Reshaping an antibody against an Aeromonas glyoxalase-family protein

The starting design is an antibody Fv that sits across helices and loops of a glyoxalase/fosfomycin resistance/dioxygenase domain-containing protein from Aeromonas. All structures and binding outcomes here come from computation, not measurement.

Target (possibly one domain of the protein): MAGAARAGALIYVSDLARQIRFYQTLLGMQVLHHADDYAVLENADTQLVLHSIPAPYADKVVVHNPPQIRETSAIKLFFSVSSLAQAEVKAADLGGGLLPAQWSGPGFVMRNGFDPEGNVLQLREWLAESTE

Starting design: VH: EVKLHQSGAELVNPGASVKISCKAPGYTFNYHFMEWVKQRPGHGLEWIGEILPGSGIINYNEKFKDKATFTADTSSNTAYMQLSSLTSDDSAVYYCAKISLRYWGQGTTVTVSS VL: DIELTQSPSSMYASLGERVTITCKASQDINLLLNWFQQKPGKSPKTLIYHADLLADGVPSRFSGSGSGQDYSLIISSLEFEDMGIYYCLQSNERPKTFGGGTKLELK

The two are predicted to dock like this:
């Protein structure tokens, strides 16, 4: 039986509670571990760590509300969802959003988006195989 | 903070239509729902529905789908709600709101004359 | 549609008292419950979103709790400016629906 070989990501956040709620609700993630300054979230696909920005730097971070999208990031995480249409509604309700453009890849459609702090992400909806 | 600015009060005849505007500042107009809420004196709040201006998704509360029509102008960051076939039951304060009702406009009073 | 039942429908309380307002949903709403305050002649103001997240600029004496079908808004020490009507809202399903409101008046 293959072990859980995992790749994951860590995102520094200004508002830990809000960011946990966004990823938990949007992606159906479970909170495996929650400390004062971080949480470990997981679903079937991946593990995500949300970590408060360390105190020496926290006062220098500008909190935008509504978020300013960090369009120049060199890294964009991608996640699978069961429905881009449903995800768009949830992301908007949670303070993030999806951008309007949609693309196709092998067996999936995708849209770019952002979380409540403006971190960029991509959501992918896998197309069901016909029949069976 | 997001500040939403609605059009002014309306006094209208029964059977007419009215169009209420809601201007949202900022760059995220396209990516968050603009929502509409009705409040009559002595009644609570009723969610009329929502529009997502960037994608054009519209969700109406079934109660209002034949009463309200939503549109949006992304170039001016302005959403609109048109109320048609007005009756005295449509006399109310109408609010716009964004981001799951976290930010509210100042309200627009519509009075349907008898 | 999901029904929200607020309790009480009205109440009197004294300055400095702890006030609790409840909102019961007809089905599980997965923490997607917001609380609003409305003062006479004003727009509603968001206090709490997603059950227990404090909205920006809202005093820390306000808090929310709950899960599943049962939610509460708590004012730890009532102040004069807290008079008004309080509403809950669920956003788990469309149409979004409000509770009937709770009028809070000073004794």
């Amino acid at each position: 039986m293959a072990g859980a070989a995992r790749a994951g990501a860590l995102i520094y956040v200004s508002d830990l509670a809000r960011q946990i709620r966004f990823y938990q609700t949007l992606l159906g993630m479970q909170v495996l571990h929650h400390a004062d300054d971080y949480a470990v979230l997981e679903n079937a696909d991946t593990q995500l760590v949300l970590h408060s920005i360390p105190a020496p730097y926290a006062d220098k971070v500008v909190v935008h509300n509504p978020p300013q999208i960090r369009e120049t990031s060199a890294i964009k995480l991608f996640f699978s969802v069961s429905s881009l249409a449903q995800a768009e509604v949830k992301a908007a309700d949670l303070g993030g959003g999806l951008l309007p453009a949609q693309w196709s890849g092998p067996g999936f459609v995708m849209r770019n988006g952002f979380d409540p702090e403006g971190n960029v992400l991509q959501l992918r909806e896998w197309l069901a195989e016909s029949t069976e | 903070e997001v500040k939403l600015h609605q059009s002014g009060a309306e006094l209208v005849n029964p059977g007419a239509s009215v169009k209420i505007s809601c201007k949202a500042p900022g760059y995220t107009f396209n990516y968050h729902f603009m929502e509409w809420v009705k409040q009559r004196p002595g009644h609570g709040l009723e969610w009329i529905g929502e529009i997502l201006p960037g994608s054009g998704i519209i969700n109406y509360n079934e109660k209002f789908k034949d009463k309200a029509t939503f549109t949006a102008d992304t170039s001016s960051n302005t959403a609109y709600m048109q109320l048609s076939s007005l009756t005295s039951d449509d006399s109310a304060v109408y609010y716009c709101a964004k981001i799951s009702l976290r930010y509210w406009g100042q309200g627009t009073t519509v009075t349907v004359s008898s | 549609d999901i029904e929200l039942t607020q309790s009480p429908s009205s109440m009197y309380a004294s300055l400095g008292e702890r006030v609790t307002i409840t909102c019961k949903a007809s089905q599980d709403i997965n923490l997607l419950l917001n609380w609003f305050q409305q003062k006479p002649g004003k727009s509603p103001k968001t206090l709490i979103y997603h059950a227990d997240l404090l909205a920006d600029g809202v005093p820390s004496r306000f808090s929310g709790s709950g899960s599943g079908q049962d939610y509460s808004l708590i004012i730890s020490s009532l102040e004069f400016e807290d008079m008004g009507i309080y509403y809950c809202l669920q956003s788990n399903e469309r149409p979004k629906t409000f509770g009937g409101g709770t009028k809070l008046e000073l004794k």

Numbering runs sequentially along each chain. Antibody residues are marked heavy or light, and unmarked residues belong to the target.

In CDR-H1, heavy Tyr31 lies against Ile69, Leu99 and Phe114, heavy His32 hydrogen-bonds to the backbone of Gly95 and Gly96, and heavy Phe33 covers Val89 and Ala92. CDR-H2 gathers around Glu88, while CDR-H3 reaches Asn65, Pro66 and Asp93. Light Arg94 and light Lys96 form salt bridges with Asp93, and light Asp52 pairs with Arg21.

Each round tests a replacement against the baseline, the best design so far.

Round 1. Relative to the baseline, is light Tyr49→Phe predicted to bind more tightly or more loosely?

Result: More loosely. The framework tyrosine only grazes Arg18, and without its hydroxyl the antibody cannot be placed reliably on the target. So faint a contact does little to explain the loss. The starting design remains the baseline.

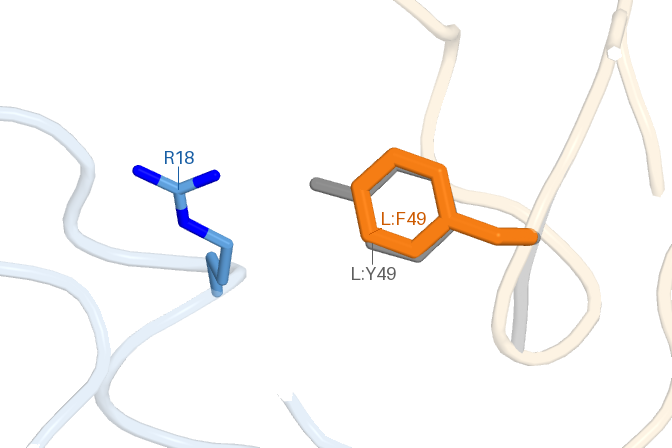
Light Tyr49→Phe beside Arg18, with the old side chain gray, the new one orange and the target's residues blue. Here and below, any dashes link polar atoms that lie close in one sampled model; the discussion ignores those that don't recur across predictions.

Round 2. For predicted binding, is light Ala51→Asn an upgrade or a downgrade?

Result: An upgrade. Neither side chain keeps steady contact with the target, so the contacts offer no explanation. The polar amide might influence the shape of CDR-L2. Light Asn51 joins the baseline.

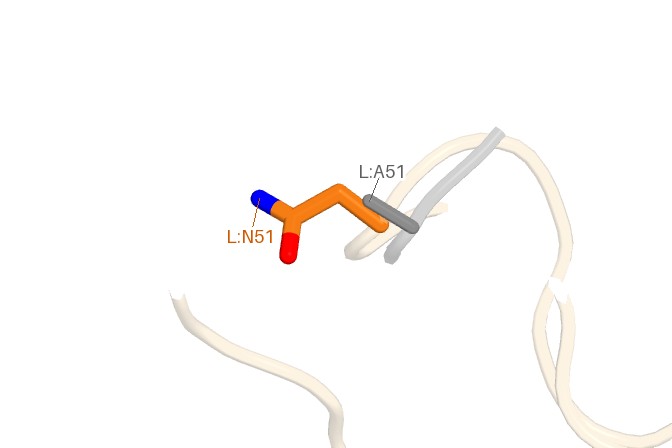
Light Ala51→Asn, with no target residue near enough to be drawn.

Round 3. How does heavy Ser55→Ala alter predicted recognition of the target?

Result: Recognition worsens greatly. Serine hydrogen-bonds to Glu88, whereas alanine merely brushes Glu88 and Pro100. Heavy Ile57 also loses Glu88, and heavy His32 no longer rests against Ala92 and Gly95. The small hydroxyl, a good partner for a carboxylate, seems to hold a wider stretch of the interface in place. Serine stays.

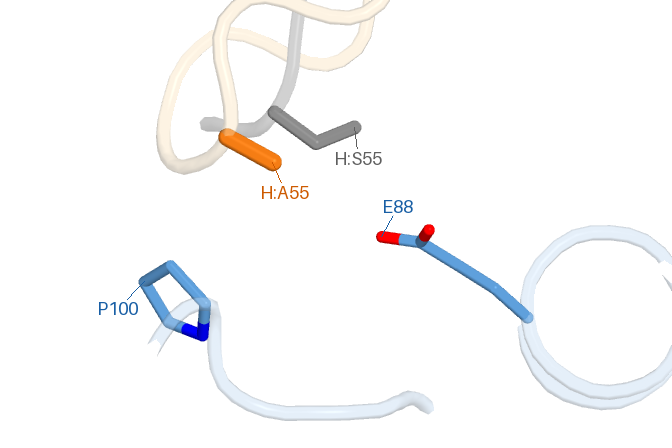
Heavy Ser55→Ala near Glu88 and Pro100.

Round 4. Is heavy His32→Tyr expected to tighten or loosen binding?

Result: Loosen it. Histidine fits against Ala92 and Gly95 and hydrogen-bonds to the backbone of Gly95 and Gly96. Tyrosine keeps the Gly95 interactions and reaches Pro66 and Phe114, but gives up Ala92 and the Gly96 bond. Light His50 gains a hydrogen bond to the Asp93 backbone, yet the compact histidine ring apparently suits this glycine turn better, and it is kept.

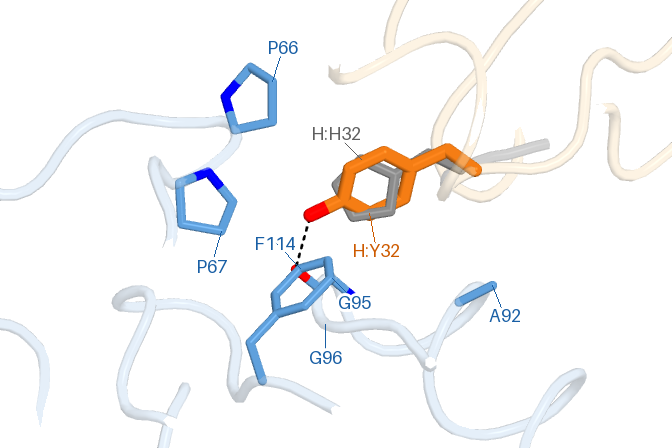
Heavy His32→Tyr among Pro66, Ala92, Gly95, Gly96 and Phe114.

Round 5. Does light Tyr49→His upgrade or downgrade modelled binding?

Result: It is a downgrade. Tyrosine now skims Asp15 and Arg18, while histidine has no lasting contact with the target. The smaller, more polar ring may fall short of the surface, although the contacts lost are weak. The baseline is unchanged.

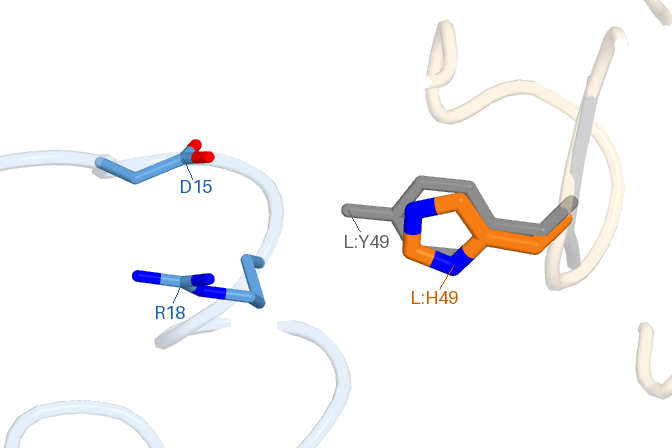
Light Tyr49→His near Asp15 and Arg18.

Round 6. What does heavy Tyr31→Trp do to computed recognition?

Result: Recognition becomes far worse. Tyrosine lies on the hydrophobic patch of Ile69, Leu99 and Phe114, and tryptophan yields no dependable binding arrangement. Both are aromatic, so the larger double ring may simply not fit. Tyrosine is retained.

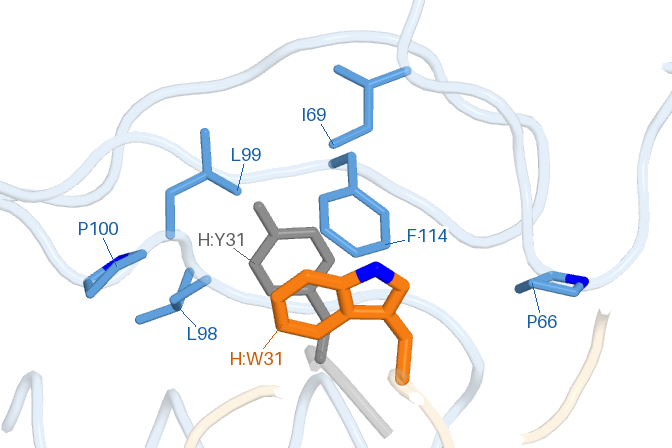
Heavy Tyr31→Trp with Pro66, Ile69, Leu98, Leu99, Pro100 and Phe114.

Round 7. Is the light Leu53→Gln variant a tighter or a looser binder in the prediction?

Result: Much looser. Leucine rests against Ala17 and Arg21 on a target helix, and with glutamine the position of the antibody becomes uncertain. An alanine methyl and the carbon stem of an arginine can form a nonpolar surface, which probably suits leucine better than an amide. Leucine stays.

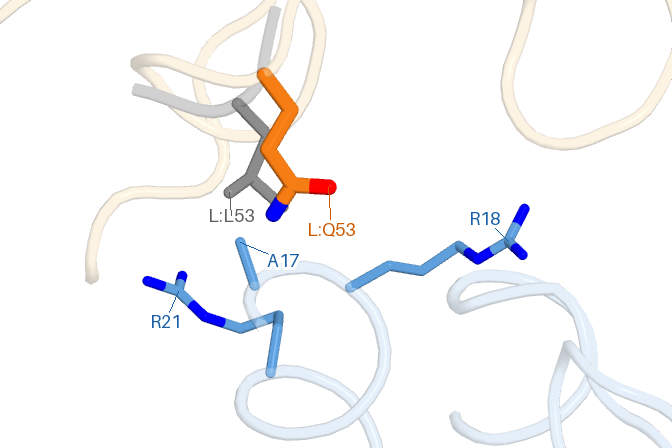
Light Leu53→Gln facing Ala17, Arg18 and Arg21.

Round 8. Is light Lys96→Arg a predicted step up or step down?

Result: A step down. Either residue forms a salt bridge with Asp93. With arginine, heavy Ser100 trades close contact with Asp93 for a hydrogen bond to its backbone, and heavy Tyr27 gains contact with Pro67. These shifts give no clear cause, though the broader guanidinium group may crowd the site. The baseline keeps lysine.

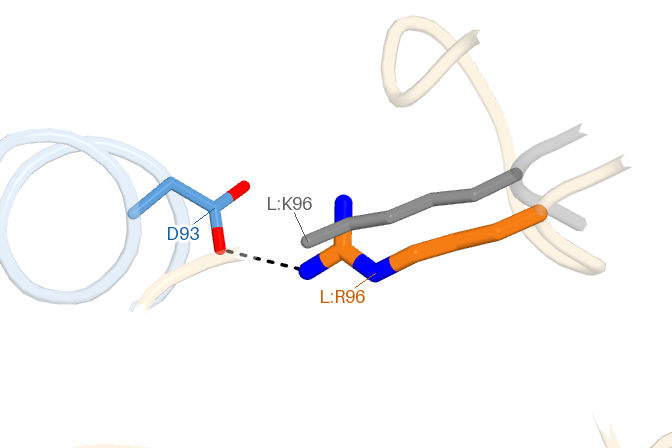
Light Lys96→Arg at Asp93.

Round 9. How does modelled recognition respond to heavy Leu52→Arg?

Result: It deteriorates sharply. Leucine leans on Glu88. Arginine could in principle pair with that acid, but no trustworthy model of the complex emerges. Its length, or repulsion from nearby Arg111, may outweigh the attraction. The replacement is dropped.

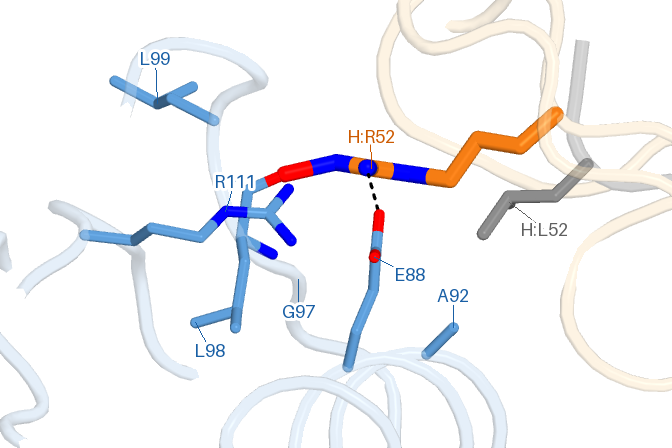
Heavy Leu52→Arg with Glu88, Ala92, Leu98, Leu99 and Arg111.

Round 10. Compared with the baseline, is heavy Phe33→His predicted to be tighter or looser?

Result: Looser. Phenylalanine spans Val89 and Ala92, about one helical turn apart. Histidine holds only Val89, and heavy Ile57 slips away from Glu88. This nonpolar face of the helix seems to need the larger, more hydrophobic ring, so phenylalanine remains.

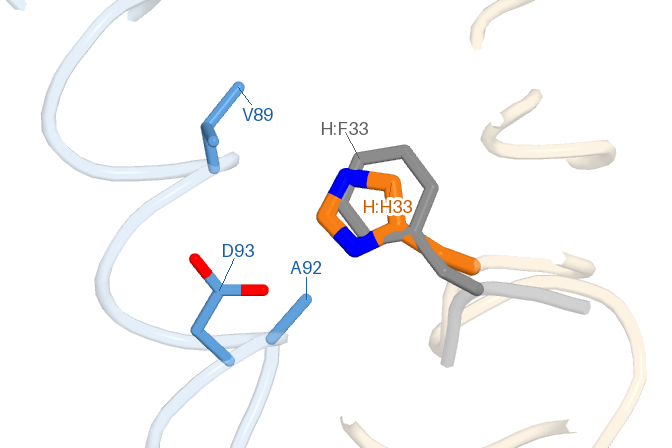
Heavy Phe33→His against Val89, Ala92 and Asp93.

Round 11. For computed binding, is light Asp56→Tyr an upgrade or a downgrade?

Result: A downgrade. In the baseline, aspartate hydrogen-bonds to Asn65, whose amide is a natural donor for a carboxylate. Tyrosine finds no consistent partner on the target, so the likely cost is a bond lost with nothing in return. Aspartate is kept.

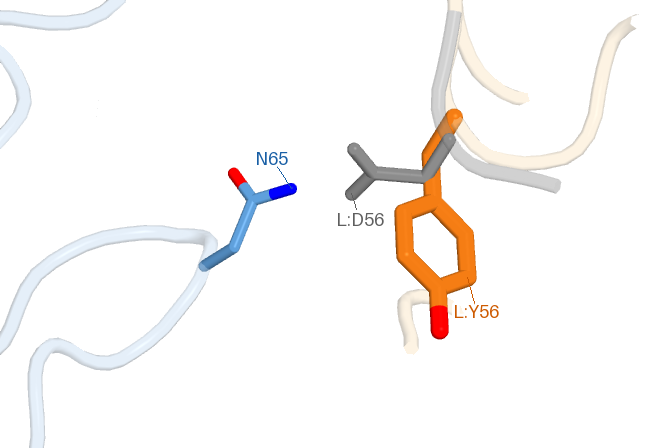
Light Asp56→Tyr near Asn65.

Round 12. How does heavy Tyr31→Asp change predicted recognition?

Result: Recognition suffers badly. Aspartate still touches Phe114 but loses Ile69 and Leu99. Next door, heavy His32 loses Ala92 and Gly95, including the hydrogen bond to the Gly95 backbone. Light Leu31 gains contact with Arg21 and light His50 bonds to the Asp93 backbone, without making up the difference. Taken with tryptophan, this suggests that the patch needs both a hydrophobic surface and a particular size. Tyrosine stays.

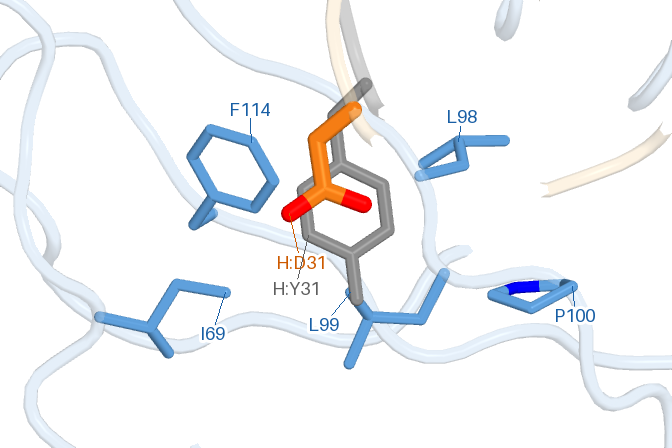
Heavy Tyr31→Asp with Ile69, Leu98, Leu99, Pro100 and Phe114.

Round 13. Does heavy Thr28→Pro give a tighter or a looser modelled binder?

Result: A tighter one. Threonine sits against Pro67 in the baseline, whereas proline only just reaches Pro66. The gains appear elsewhere: heavy Arg102 hydrogen-bonds to Asn65, and light Leu31 settles against Arg21. Proline restricts the backbone, so it may steady CDR-H1 and help seat the whole antibody. Heavy Pro28 is carried forward alongside light Asn51.

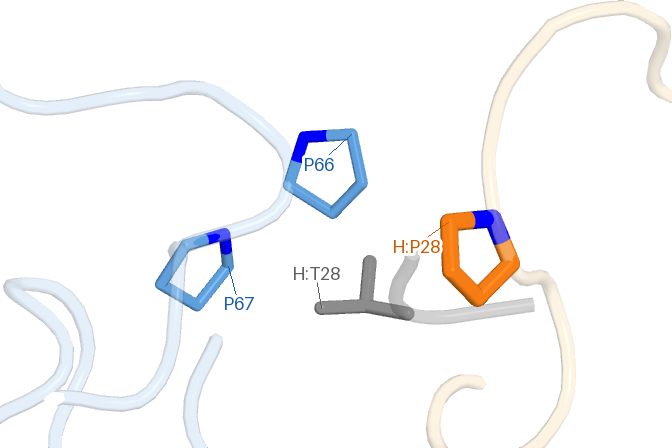
Heavy Thr28→Pro beside Pro66 and Pro67.

Round 14. On this baseline, is light Tyr49→Phe a predicted upgrade or downgrade?

Result: An upgrade. Tyrosine now lies firmly against Arg18, and phenylalanine preserves that contact, as an aromatic ring can along an arginine. Heavy Tyr31 gains contact with Ile69, and heavy Tyr103 gains a hydrogen bond to Asn65. The same replacement hurt in round 1, before light Asn51 and heavy Pro28 were present. Perhaps the hydroxyl becomes dispensable once the ring is well seated, though neither earlier change can be singled out as the cause. Light Phe49 joins the baseline.

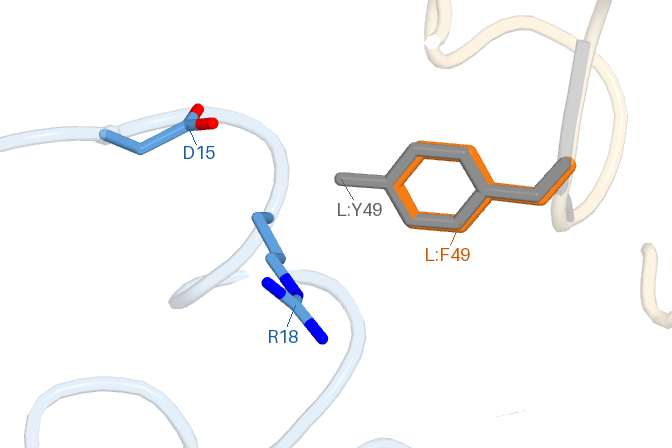
Light Tyr49→Phe with Asp15 and Arg18.

Round 15. What happens to expected recognition with light Asn51→His?

Result: Recognition worsens. Both side chains make only glancing contact with Arg21. With histidine, light Leu31 loses its hold on Arg21, while heavy His32 picks up Phe114. Asparagine has now outperformed both a smaller and a larger residue, which suggests an indirect effect on how the light loops fit together. It stays.

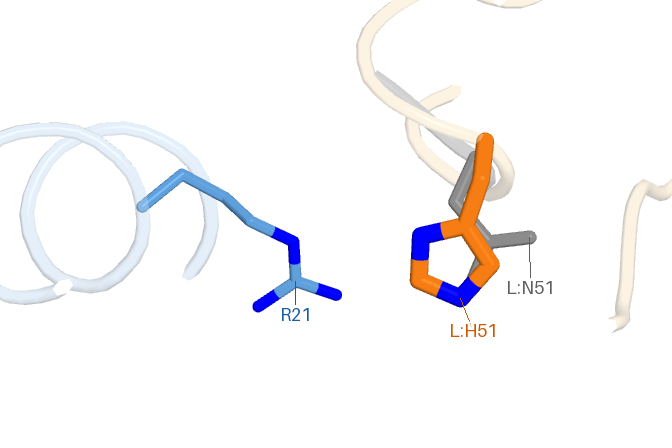
Light Asn51→His near Arg21.

Round 16. Is light Leu31→Tyr predicted to bind more tightly or more loosely than the baseline?

Result: Neither; predicted affinity is about the same. Leucine and tyrosine both lie against Arg21, so the position appears to accept an aliphatic or an aromatic surface. With no clear gain, the baseline keeps leucine.

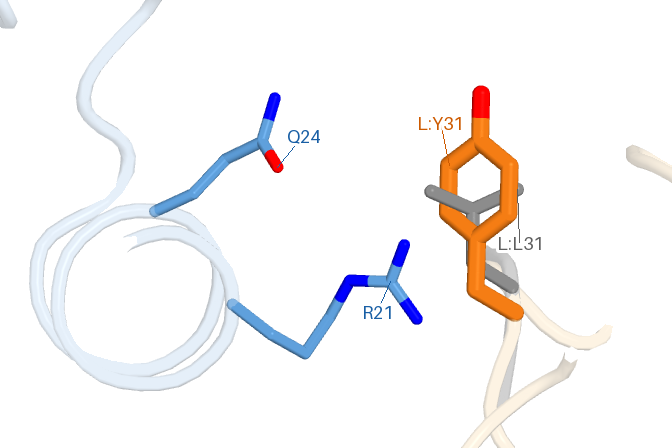
Light Leu31→Tyr beside Arg21 and Gln24.

The best design overall comes from round 14 and carries heavy Thr28→Pro/light Tyr49→Phe/light Ala51→Asn. It is predicted to bind far better than the starting design, and its interface is modelled with confidence.

Final design: VH: EVKLHQSGAELVNPGASVKISCKAPGYPFNYHFMEWVKQRPGHGLEWIGEILPGSGIINYNEKFKDKATFTADTSSNTAYMQLSSLTSDDSAVYYCAKISLRYWGQGTTVTVSS VL: DIELTQSPSSMYASLGERVTITCKASQDINLLLNWFQQKPGKSPKTLIFHNDLLADGVPSRFSGSGSGQDYSLIISSLEFEDMGIYYCLQSNERPKTFGGGTKLELK

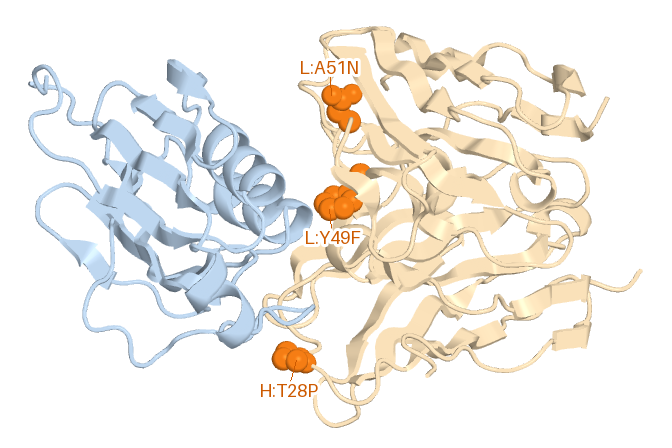
The whole final complex, with the target pale blue, the antibody pale orange and the side chains that differ from the start as orange spheres.

What does this target want from a binder? On the heavy side, the predictions favor closely fitted rings: heavy Tyr31 on Ile69, Leu99 and Phe114, heavy His32 bonding to the Gly95 and Gly96 backbone, and heavy Phe33 across Val89 and Ala92. Glu88 is best met by the hydroxyl of heavy Ser55, with nonpolar heavy Leu52 and heavy Ile57 alongside. Asn65 takes hydrogen bonds from CDR-H3, and light Asp56 is preferred to tyrosine nearby.

On the light side, the predictions favor nonpolar light Leu53 and light Phe49 against Ala17 and Arg18, with leucine or tyrosine at light 31 against Arg21. Opposite charges complete the interface: light Asp52 pairs with Arg21, and light Arg94 and light Lys96 with Asp93, lysine being preferred to arginine at light 96. Heavy Pro28 and light Asn51 help despite little direct contact, and light Phe49 is favored only as tested in their company.

The predictions argue against adding bulk at heavy 31 or 32, putting polar or charged groups in place of the hydrophobic contacts at heavy 31, 33 and 52 or light 53, and removing the hydroxyl that holds Glu88.